The antibody Fv covered a largely helical surface of a helix-turn-helix transcriptional regulator from Oxalobacter, where acidic side chains lay among hydrophobic ones and a loop presented a histidine. Every structure and outcome described here was computed rather than measured.

Target: MLYFAHYSNINLIIMSKLKECRKKHGLSLQLVSDELNISVSHLSRIERGRQVPSPDLAERLSDFFHGEVSEMEILYPQRFSQ

Starting Fv: VH: EVQLQESGPSLVKPSQTLSLTCSVTGDSIRPYSWSWIRKFPGNKLEYMGYIIFLGITGYHPSLKSRISITRDTSKNQYYLQLNSVTTEDTATYYCARGGFRYWGQGTSVTVSS VL: DIVLTQSPATLSVTPGDSVSLSCRASQSVSDFLHWYQQKSHESPRLLIKYISFRLSGIPSRFSGSGSGTDFTLSINSVETEDFGMYFCQQTLFEPWTFGGGTKLEIK

The two are predicted to dock like this:
Amino acid sequence: MLYFAHYSNINLIIMSKLKECRKKHGLSLQLVSDELNISVSHLSRIERGRQVPSPDLAERLSDFFHGEVSEMEILYPQRFSQ
Amino acid sequence: EVQLQESGPSLVKPSQTLSLTCSVTGDSIRPYSWSWIRKFPGNKLEYMGYIIFLGITGYHPSLKSRISITRDTSKNQYYLQLNSVTTEDTATYYCARGGFRYWGQGTSVTVSS
Amino acid sequence: DIVLTQSPATLSVTPGDSVSLSCRASQSVSDFLHWYQQKSHESPRLLIKYISFRLSGIPSRFSGSGSGTDFTLSINSVETEDFGMYFCQQTLFEPWTFGGGTKLEIK
């Protein structure tokens, strides 16, 4: 079964570059959310492409990972998931 | 607002260690990456290196043998040490946050006997 | 290391002129090309990220364009406050590198 069977990648992002980067470093949603002073559910929605962060938050997230995930990959996750 | 300020000596003798401090106000240094950049006479900019959350550092290959970047989150400061300086290390030194939106004012360092 | 070559080294213009500053990369840097202004006795000021995304507070007379290896910073109707150094920077490959700069000066 393809993991896109129910949704296309333009409608739902299962694993954004931001989520990949966070999991690669073994960091929980709670840890990153606490460090950046946002809610866990807010970060989860951003990672899944359900909410577009402000440009300021995208910058802070990218800076947290020293640009390993770029602001562009955070703001436009569907562009980079294909 | 985030503000960065470099401090340290303006004159260092060849073979000594250059030590600079970046003091940060307006946000914690802990969750971000922090960089050192220098501008040589003649307006050439060089990215020297960084320190990130978790304390991991990355350095320009030409400096790797003599550079050290460290931090003290309790003082909200991070530091540059550059060993065995020569006159070629004469530059203005800047601290900056990883996205390069926030820079210090720069501190001029002359290496001279 | 990725070399960024900026040209011309110096542009002498009169306020009101429109100018273009070139930055060429030794290999593709994709979208990871950024532009800075540095006036005398000031720190660098980030103007544009990712080729064309102007930061908040940067006047609309500044714009960026290009792709891959060939990039341009355009300033429409230069104002007296615009004189100074302009640098491009790439952040795709470590070590991150800057161009040699273009000096924009009054004619």
């Amino acid at each position: 079964m393809l993991y896109f069977a129910h949704y296309s990648n333009i409608n739902l992002i299962i694993m954004s570059k931001l989520k990949e980067c966070r999991k690669k470093h073994g960091l929980s949603l709670q840890l990153v959310s606490d460090e950046l002073n946002i809610s866990v559910s807010h970060l989860s929605r951003i990672e899944r492409g359900r909410q577009v962060p402000s440009p300021d938050l995208a910058e802070r997230l990218s800076d947290f990972f020293h640009g390993e995930v770029s602001e562009m990959e955070i703001l436009y996750p569907q562009r980079f998931s294909q | 607002e985030v503000q960065l300020q470099e401090s340290g000596p303006s004159l260092v003798k060849p073979s000594q260690t250059l030590s600079l401090t970046c003091s940060v106000t307006g946000d914690s240094i802990r969750p971000y990456s922090w960089s050192w950049i220098r501008k040589f006479p003649g307006n050439k900019l060089e990215y020297m290196g960084y320190i990130i959350f978790l304390g991991i550092t990355g350095y320009h290959p030409s400096l790797k043998s003599r550079i050290s970047i460290t931090r003290d989150t309790s003082k909200n400061q991070y530091y540059l040490q550059l060993n065995s300086v020569t006159t070629e290390d004469t530059a203005t030194y800047y601290c900056a946050r990883g996205g390069f939106r926030y820079w210090g004012q720069g501190t001029s360092v002359t290496v001279s006997s | 290391d990725i070399v960024l070559t900026q040209s011309p080294a110096t542009l002498s213009v009169t306020p009101g002129d429109s100018v273009s500053l070139s930055c060429r990369a030794s290999q593709s840097v994709s979208d990871f090309l950024h532009w800075y202004q540095q006036k005398s006795h000031e720190s660098p000021r980030l103007l544009i990220k990712y080729i064309s995304f102007r930061l908040s507070g940067i006047p609309s007379r500044f714009s960026g364009s290009g792709s891959g290896t060939d990039f341009t910073l355009s300033i429409n109707s230069v104002e007296t406050e615009d004189f100074g150094m302009y640098f491009c920077q790439q952040t795709l490959f470590e070590p991150w590198t800057f161009g040699g700069g273009t000096k924009l000066e009054i004619k």

Residues are numbered sequentially along each chain, not by an antibody convention.

## Light-chain K49→R

In the starting design, the first lead, light-chain framework residue K49 formed salt bridges with target E59 and E71. The prediction placed K49→R below the current lead. No reliable pose emerged to explain why, but keeping the positive charge was evidently not enough.

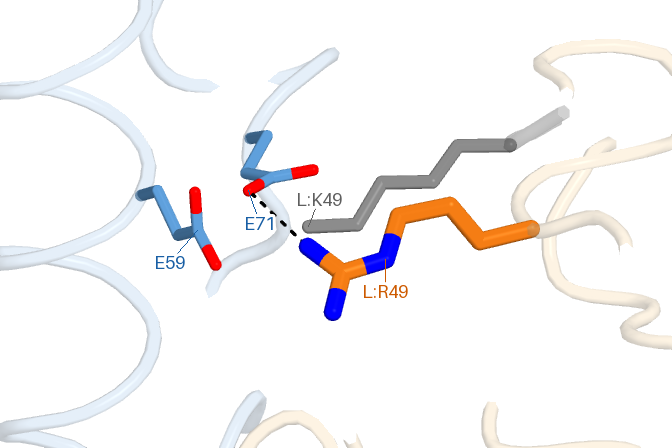
Light-chain K49→R beside target E59 and E71, with the old side chain gray, the new one orange and target residues blue. Throughout, dashed lines are the polar contacts of just the one model drawn; the description keeps to bonds found in a majority of the models.

## Heavy-chain S33→L

Heavy-chain S33, in CDR-H1, hydrogen-bonded to target H66 and made a backbone-to-backbone hydrogen bond with target D63. S33→L was predicted to give a poorer binder than the current lead. The variant could not be placed with confidence; leucine lacks the hydroxyl and may have been too bulky.

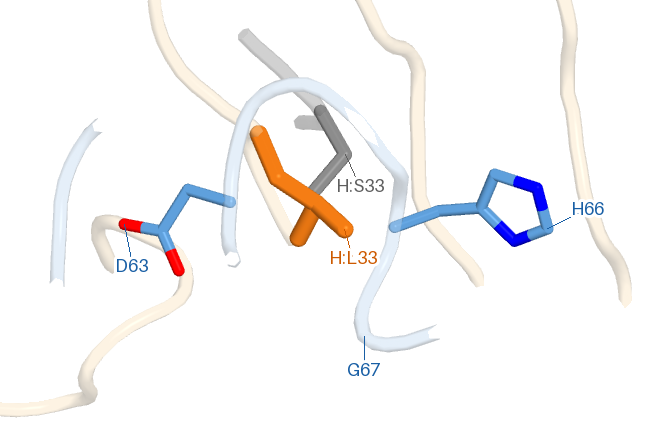
Heavy-chain S33→L with target D63, H66 and G67.

## Heavy-chain Y50→W/light-chain Y50→K

Heavy-chain Y50 rested against target H66, while light-chain Y50 lay against target E71 and M72 and hydrogen-bonded to E71. With tryptophan and lysine in their respective places, the modelled hold was looser than the current lead's. The pose was uncertain, and the loss could not be assigned to either edit.

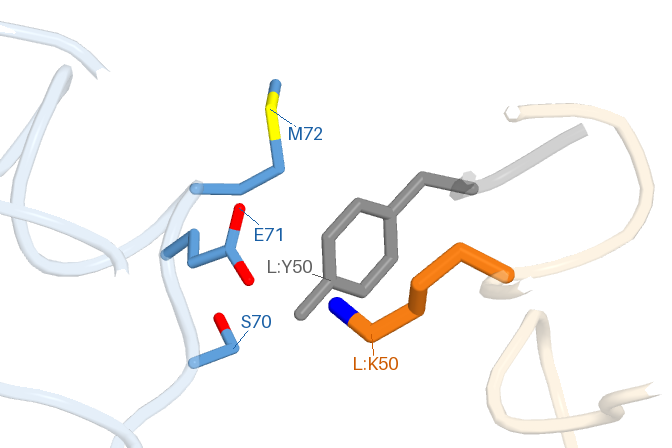
Light-chain Y50→K with target S70, E71 and M72.

## Heavy-chain Y32→T

Heavy-chain Y32, in CDR-H1, contacted target L36, R60 and D63, with a hydrogen bond to R60. Computation put Y32→T about level with the current lead, and it was not adopted. Threonine only grazed target D63 and F64. Heavy-chain Y47 gained packing against target H66, but other contacts disappeared, including the salt bridge from heavy-chain R97 to target D63. The contacts did not explain why these losses cost so little.

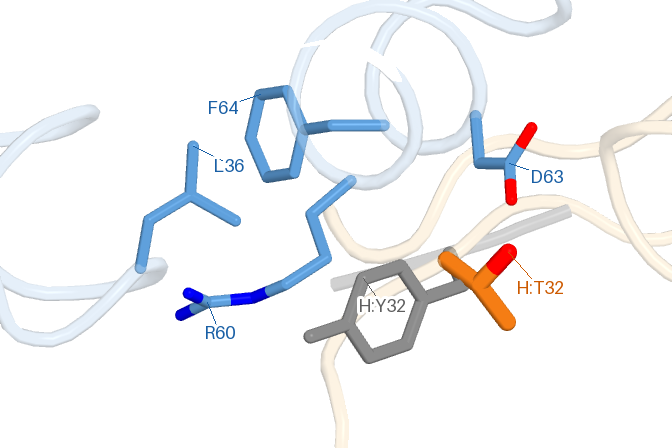
Heavy-chain Y32→T with target L36, R60, D63 and F64.

## Heavy-chain R101→E

R101→E reversed the charge of a heavy-chain CDR-H3 residue that formed a salt bridge with target E59. The variant was expected to bind less well than the current lead. It had no dependable pose, but a carboxylate facing E59 would plausibly turn attraction into repulsion.

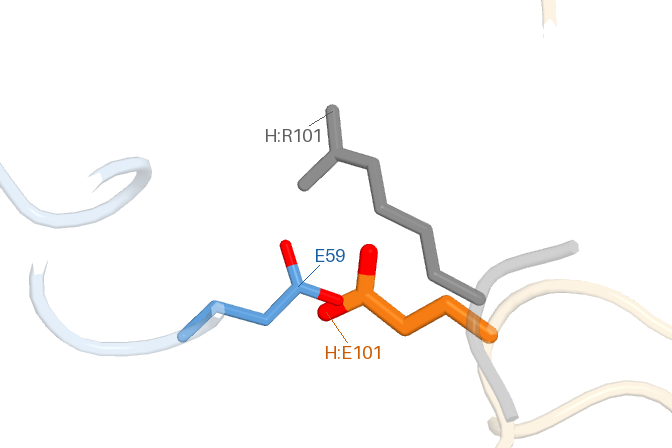
Heavy-chain R101→E with target E59.

## Heavy-chain G99→T

Heavy-chain G99, also in CDR-H3, reached target D63 through a backbone hydrogen bond. Judged against the current lead, G99→T had a firmer predicted hold, and it was carried forward. Threonine kept the backbone bond, added another hydrogen bond to D63 and packed against it. A small hydroxyl-bearing side chain suits a nearby carboxylate, and this gain apparently outweighed a lost salt bridge between light-chain D31 and target R79.

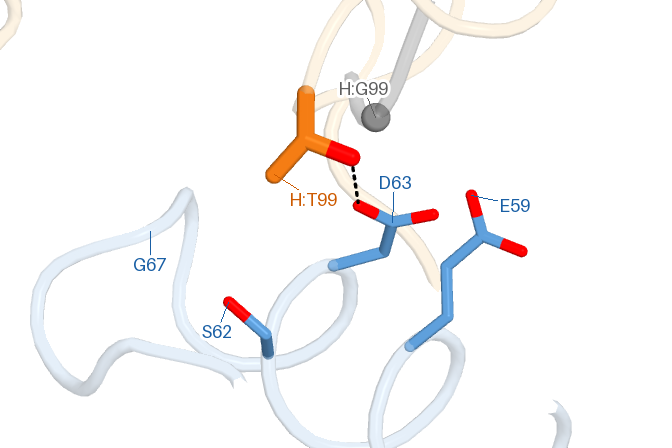
Heavy-chain G99→T with target E59, S62, D63 and G67.

## Heavy-chain R30→T

Heavy-chain R30, in CDR-H1, lay along target E35 and paired with its charge. R30→T fell below the current lead in the prediction. Threonine scarcely reached E35, suggesting that arginine's length and charge had been useful.

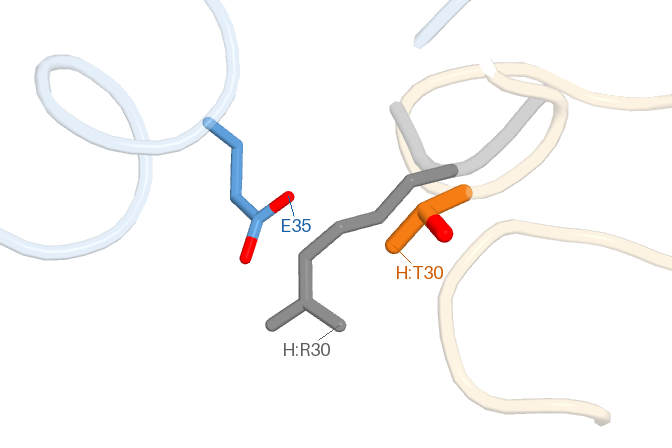
Heavy-chain R30→T with target E35.

## Heavy-chain I52→K

Heavy-chain I52, in CDR-H2, packed against target H66. I52→K gave a far better predicted binder and became the current lead. Yet lysine only brushed target H25 and H66, and light-chain K49 lost its salt bridge to target E59. Added positive charge may have suited the acidic surface, but the direct contacts did not account for so large a gain.

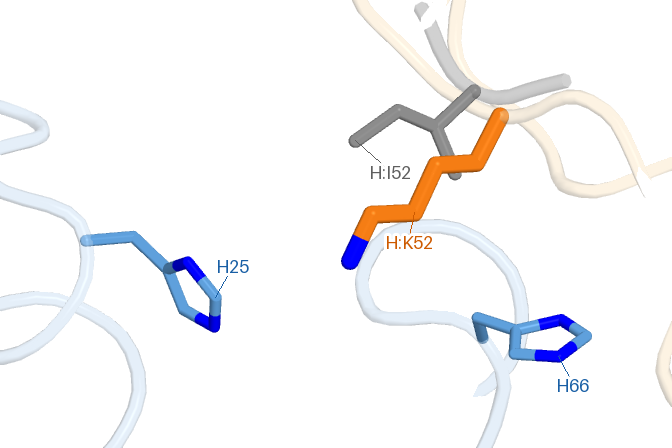
Heavy-chain I52→K with target H25 and H66.

## Heavy-chain Y50→F

Y50→F removed the hydroxyl from the heavy-chain CDR-H2 ring that touched target H66. The computed hold was neither clearly firmer nor looser than the current lead's, and tyrosine stayed. Phenylalanine preserved the packing, while light-chain E94 gained a hydrogen bond to the same histidine. The hydroxyl therefore seemed dispensable.

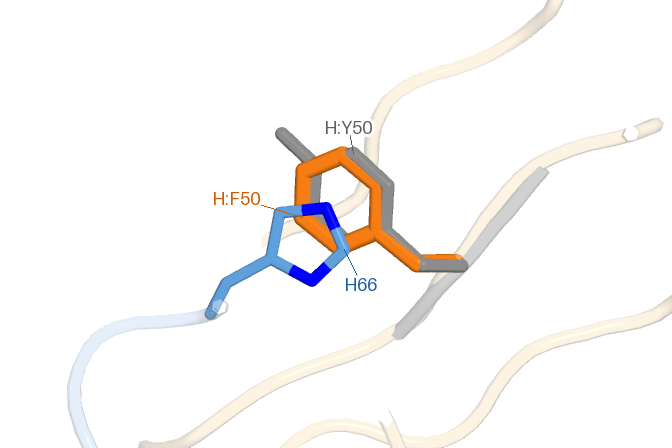
Heavy-chain Y50→F with target H66.

## Heavy-chain S33→D

S33→D put a carboxylate where the heavy-chain serine bonded to target H66 and the backbone of target D63. The prediction placed it far below the current lead. Aspartate kept the H66 contacts but lost the backbone bond. Gains elsewhere, including a restored salt bridge from light-chain K49 to target E59, did not compensate. Like leucine, aspartate may have crowded the backbone pairing, with repulsion from D63 a further likely cost.

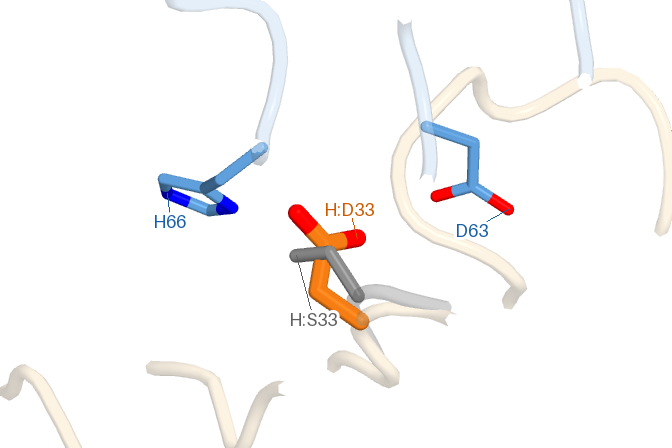
Heavy-chain S33→D with target D63 and H66.

## Light-chain Y50→H

Light-chain Y50, in CDR-L2, now spanned target S70, E71 and M72 and hydrogen-bonded to E71. Y50→H was modelled as a poorer binder than the current lead. Histidine still touched S70 and M72 but lost both interactions with E71, probably because it is shorter. An extra hydrogen bond from heavy-chain S33 to the target D63 backbone did not offset this.

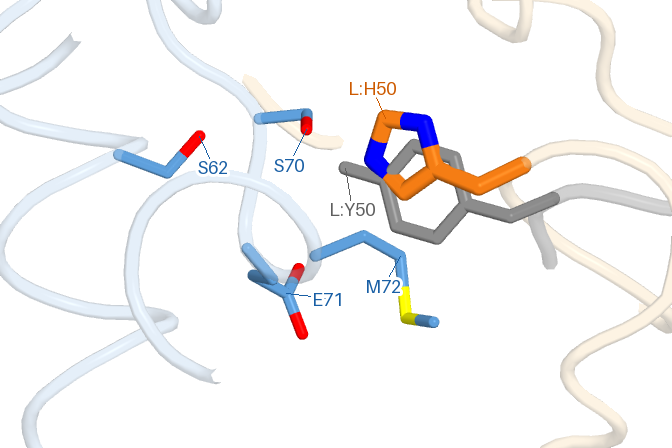
Light-chain Y50→H with target S62, S70, E71 and M72.

## Light-chain D31→F/F32→M

In CDR-L1, light-chain D31 made only glancing contact with target F80, and light-chain F32 rested on target S70. The D31→F/F32→M variant's predicted hold was firmer than the current lead's, and both edits were kept. The new F31 lay against target S70, M72, E73 and F80, while M32 maintained the contact with S70. Heavy-chain S33 also gained a hydrogen bond to the target D63 backbone. Covering the nonpolar M72 and F80 with a ring was a plausible source of the gain, though neither edit was tested alone.

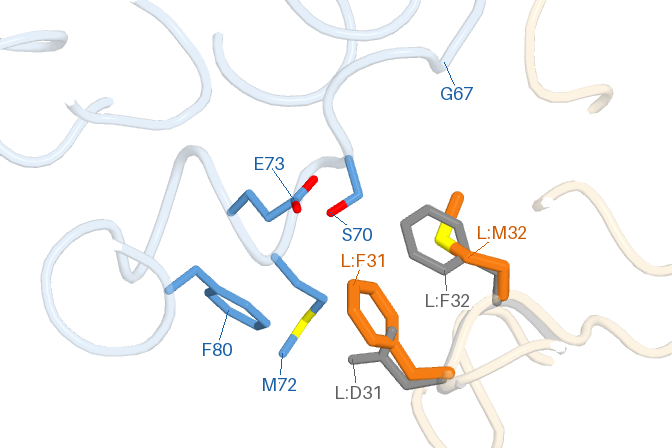
Light-chain D31→F/F32→M with target G67, S70, M72, E73 and F80.

## Heavy-chain S33→M

Heavy-chain S33 by now made two hydrogen bonds to the target D63 backbone and one to target H66. Computation put S33→M far below the current lead. No trustworthy pose was found, but the result agreed with those for leucine and aspartate: the site seemed to have little room for anything larger than serine.

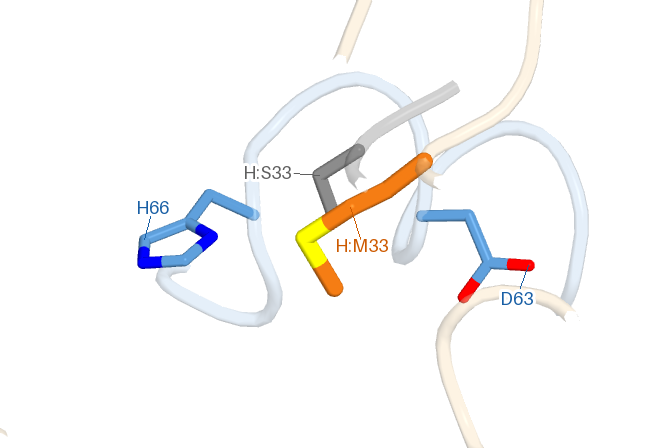
Heavy-chain S33→M with target D63 and H66.

## Heavy-chain F53→Q/light-chain F31→I

Heavy-chain F53, in CDR-H2, nestled against target H25, L27, F64 and F65, while light-chain F31 covered target S70, M72, E73 and F80. Replacing them with glutamine and isoleucine, respectively, gave a far poorer predicted binder than the current lead. Glutamine retained only F64, adding a hydrogen bond to its backbone, and isoleucine retained only M72. Heavy-chain S33 lost its extra bond to target D63. Reduced coverage of the two patches probably mattered, but the edits' shares could not be separated.

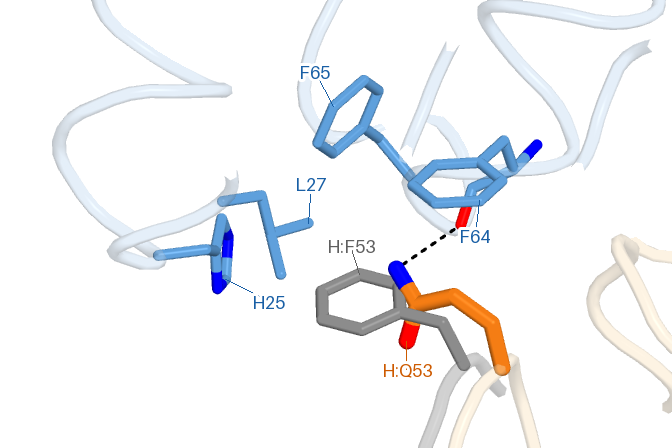
Heavy-chain F53→Q with target H25, L27, F64 and F65.

## Heavy-chain Y50→P

Y50→P removed the heavy-chain aromatic ring that leaned on target H66. The modelled hold was about as firm as the current lead's, and the edit was not kept. Proline still touched H66, so this contact apparently did not require an aromatic residue. Heavy-chain F53 exchanged target H25 and L27 for target L31 and E35, and heavy-chain S33 lost its extra bond to target D63.

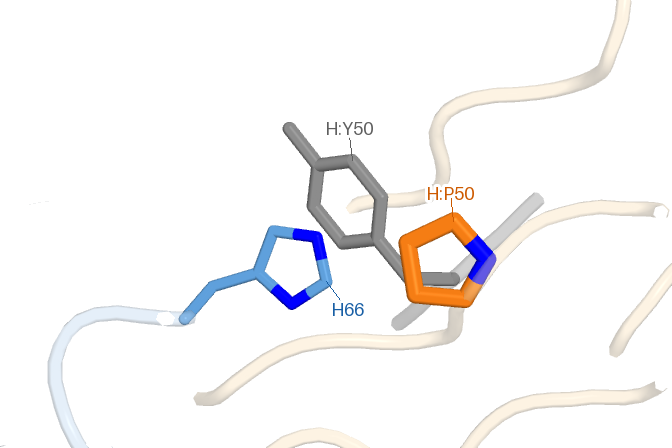
Heavy-chain Y50→P with target H66.

## The resulting interface

The best design combined heavy-chain I52→K/G99→T with light-chain D31→F/F32→M. It was predicted to bind far better than the start, with a confidently modelled interface.

Final Fv: VH: EVQLQESGPSLVKPSQTLSLTCSVTGDSIRPYSWSWIRKFPGNKLEYMGYIKFLGITGYHPSLKSRISITRDTSKNQYYLQLNSVTTEDTATYYCARGTFRYWGQGTSVTVSS VL: DIVLTQSPATLSVTPGDSVSLSCRASQSVSFMLHWYQQKSHESPRLLIKYISFRLSGIPSRFSGSGSGTDFTLSINSVETEDFGMYFCQQTLFEPWTFGGGTKLEIK

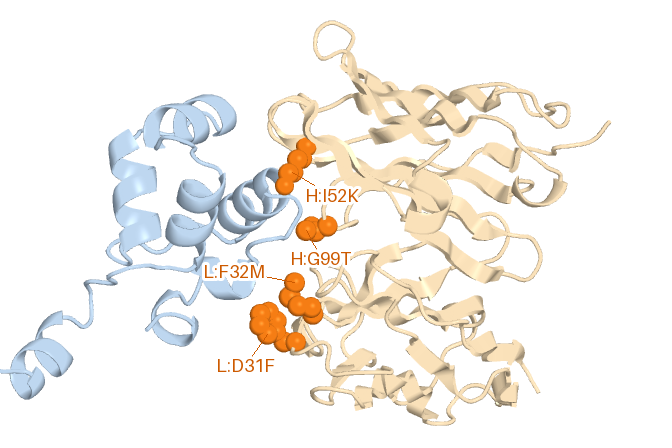
The final complex, with the target pale blue, the binder pale orange and side chains that differ from the start as orange spheres.

The predictions favored small hydroxyl-bearing residues around target D63 and H66: serine at heavy-chain 33 and threonine at heavy-chain 99. They also favored positive charge, with heavy-chain R30 facing target E35, heavy-chain R101 facing target E59, and light-chain K49, in preference to arginine, facing target E71. Lysine at heavy-chain 52 was strongly preferred to isoleucine despite little direct contact.

Aromatic rings covered the more hydrophobic patches. Tyrosine was favored at light-chain 50, against target E71 and M72. Phenylalanine appeared to suit heavy-chain 53, against target F64 and F65, and light-chain 31, against target M72 and F80, although that evidence came from paired edits. Heavy-chain 32 and 50 tolerated some substitution. The predictions argued against enlarging heavy-chain S33, placing acidic residues opposite target E59 or D63, and giving up those two phenylalanines together.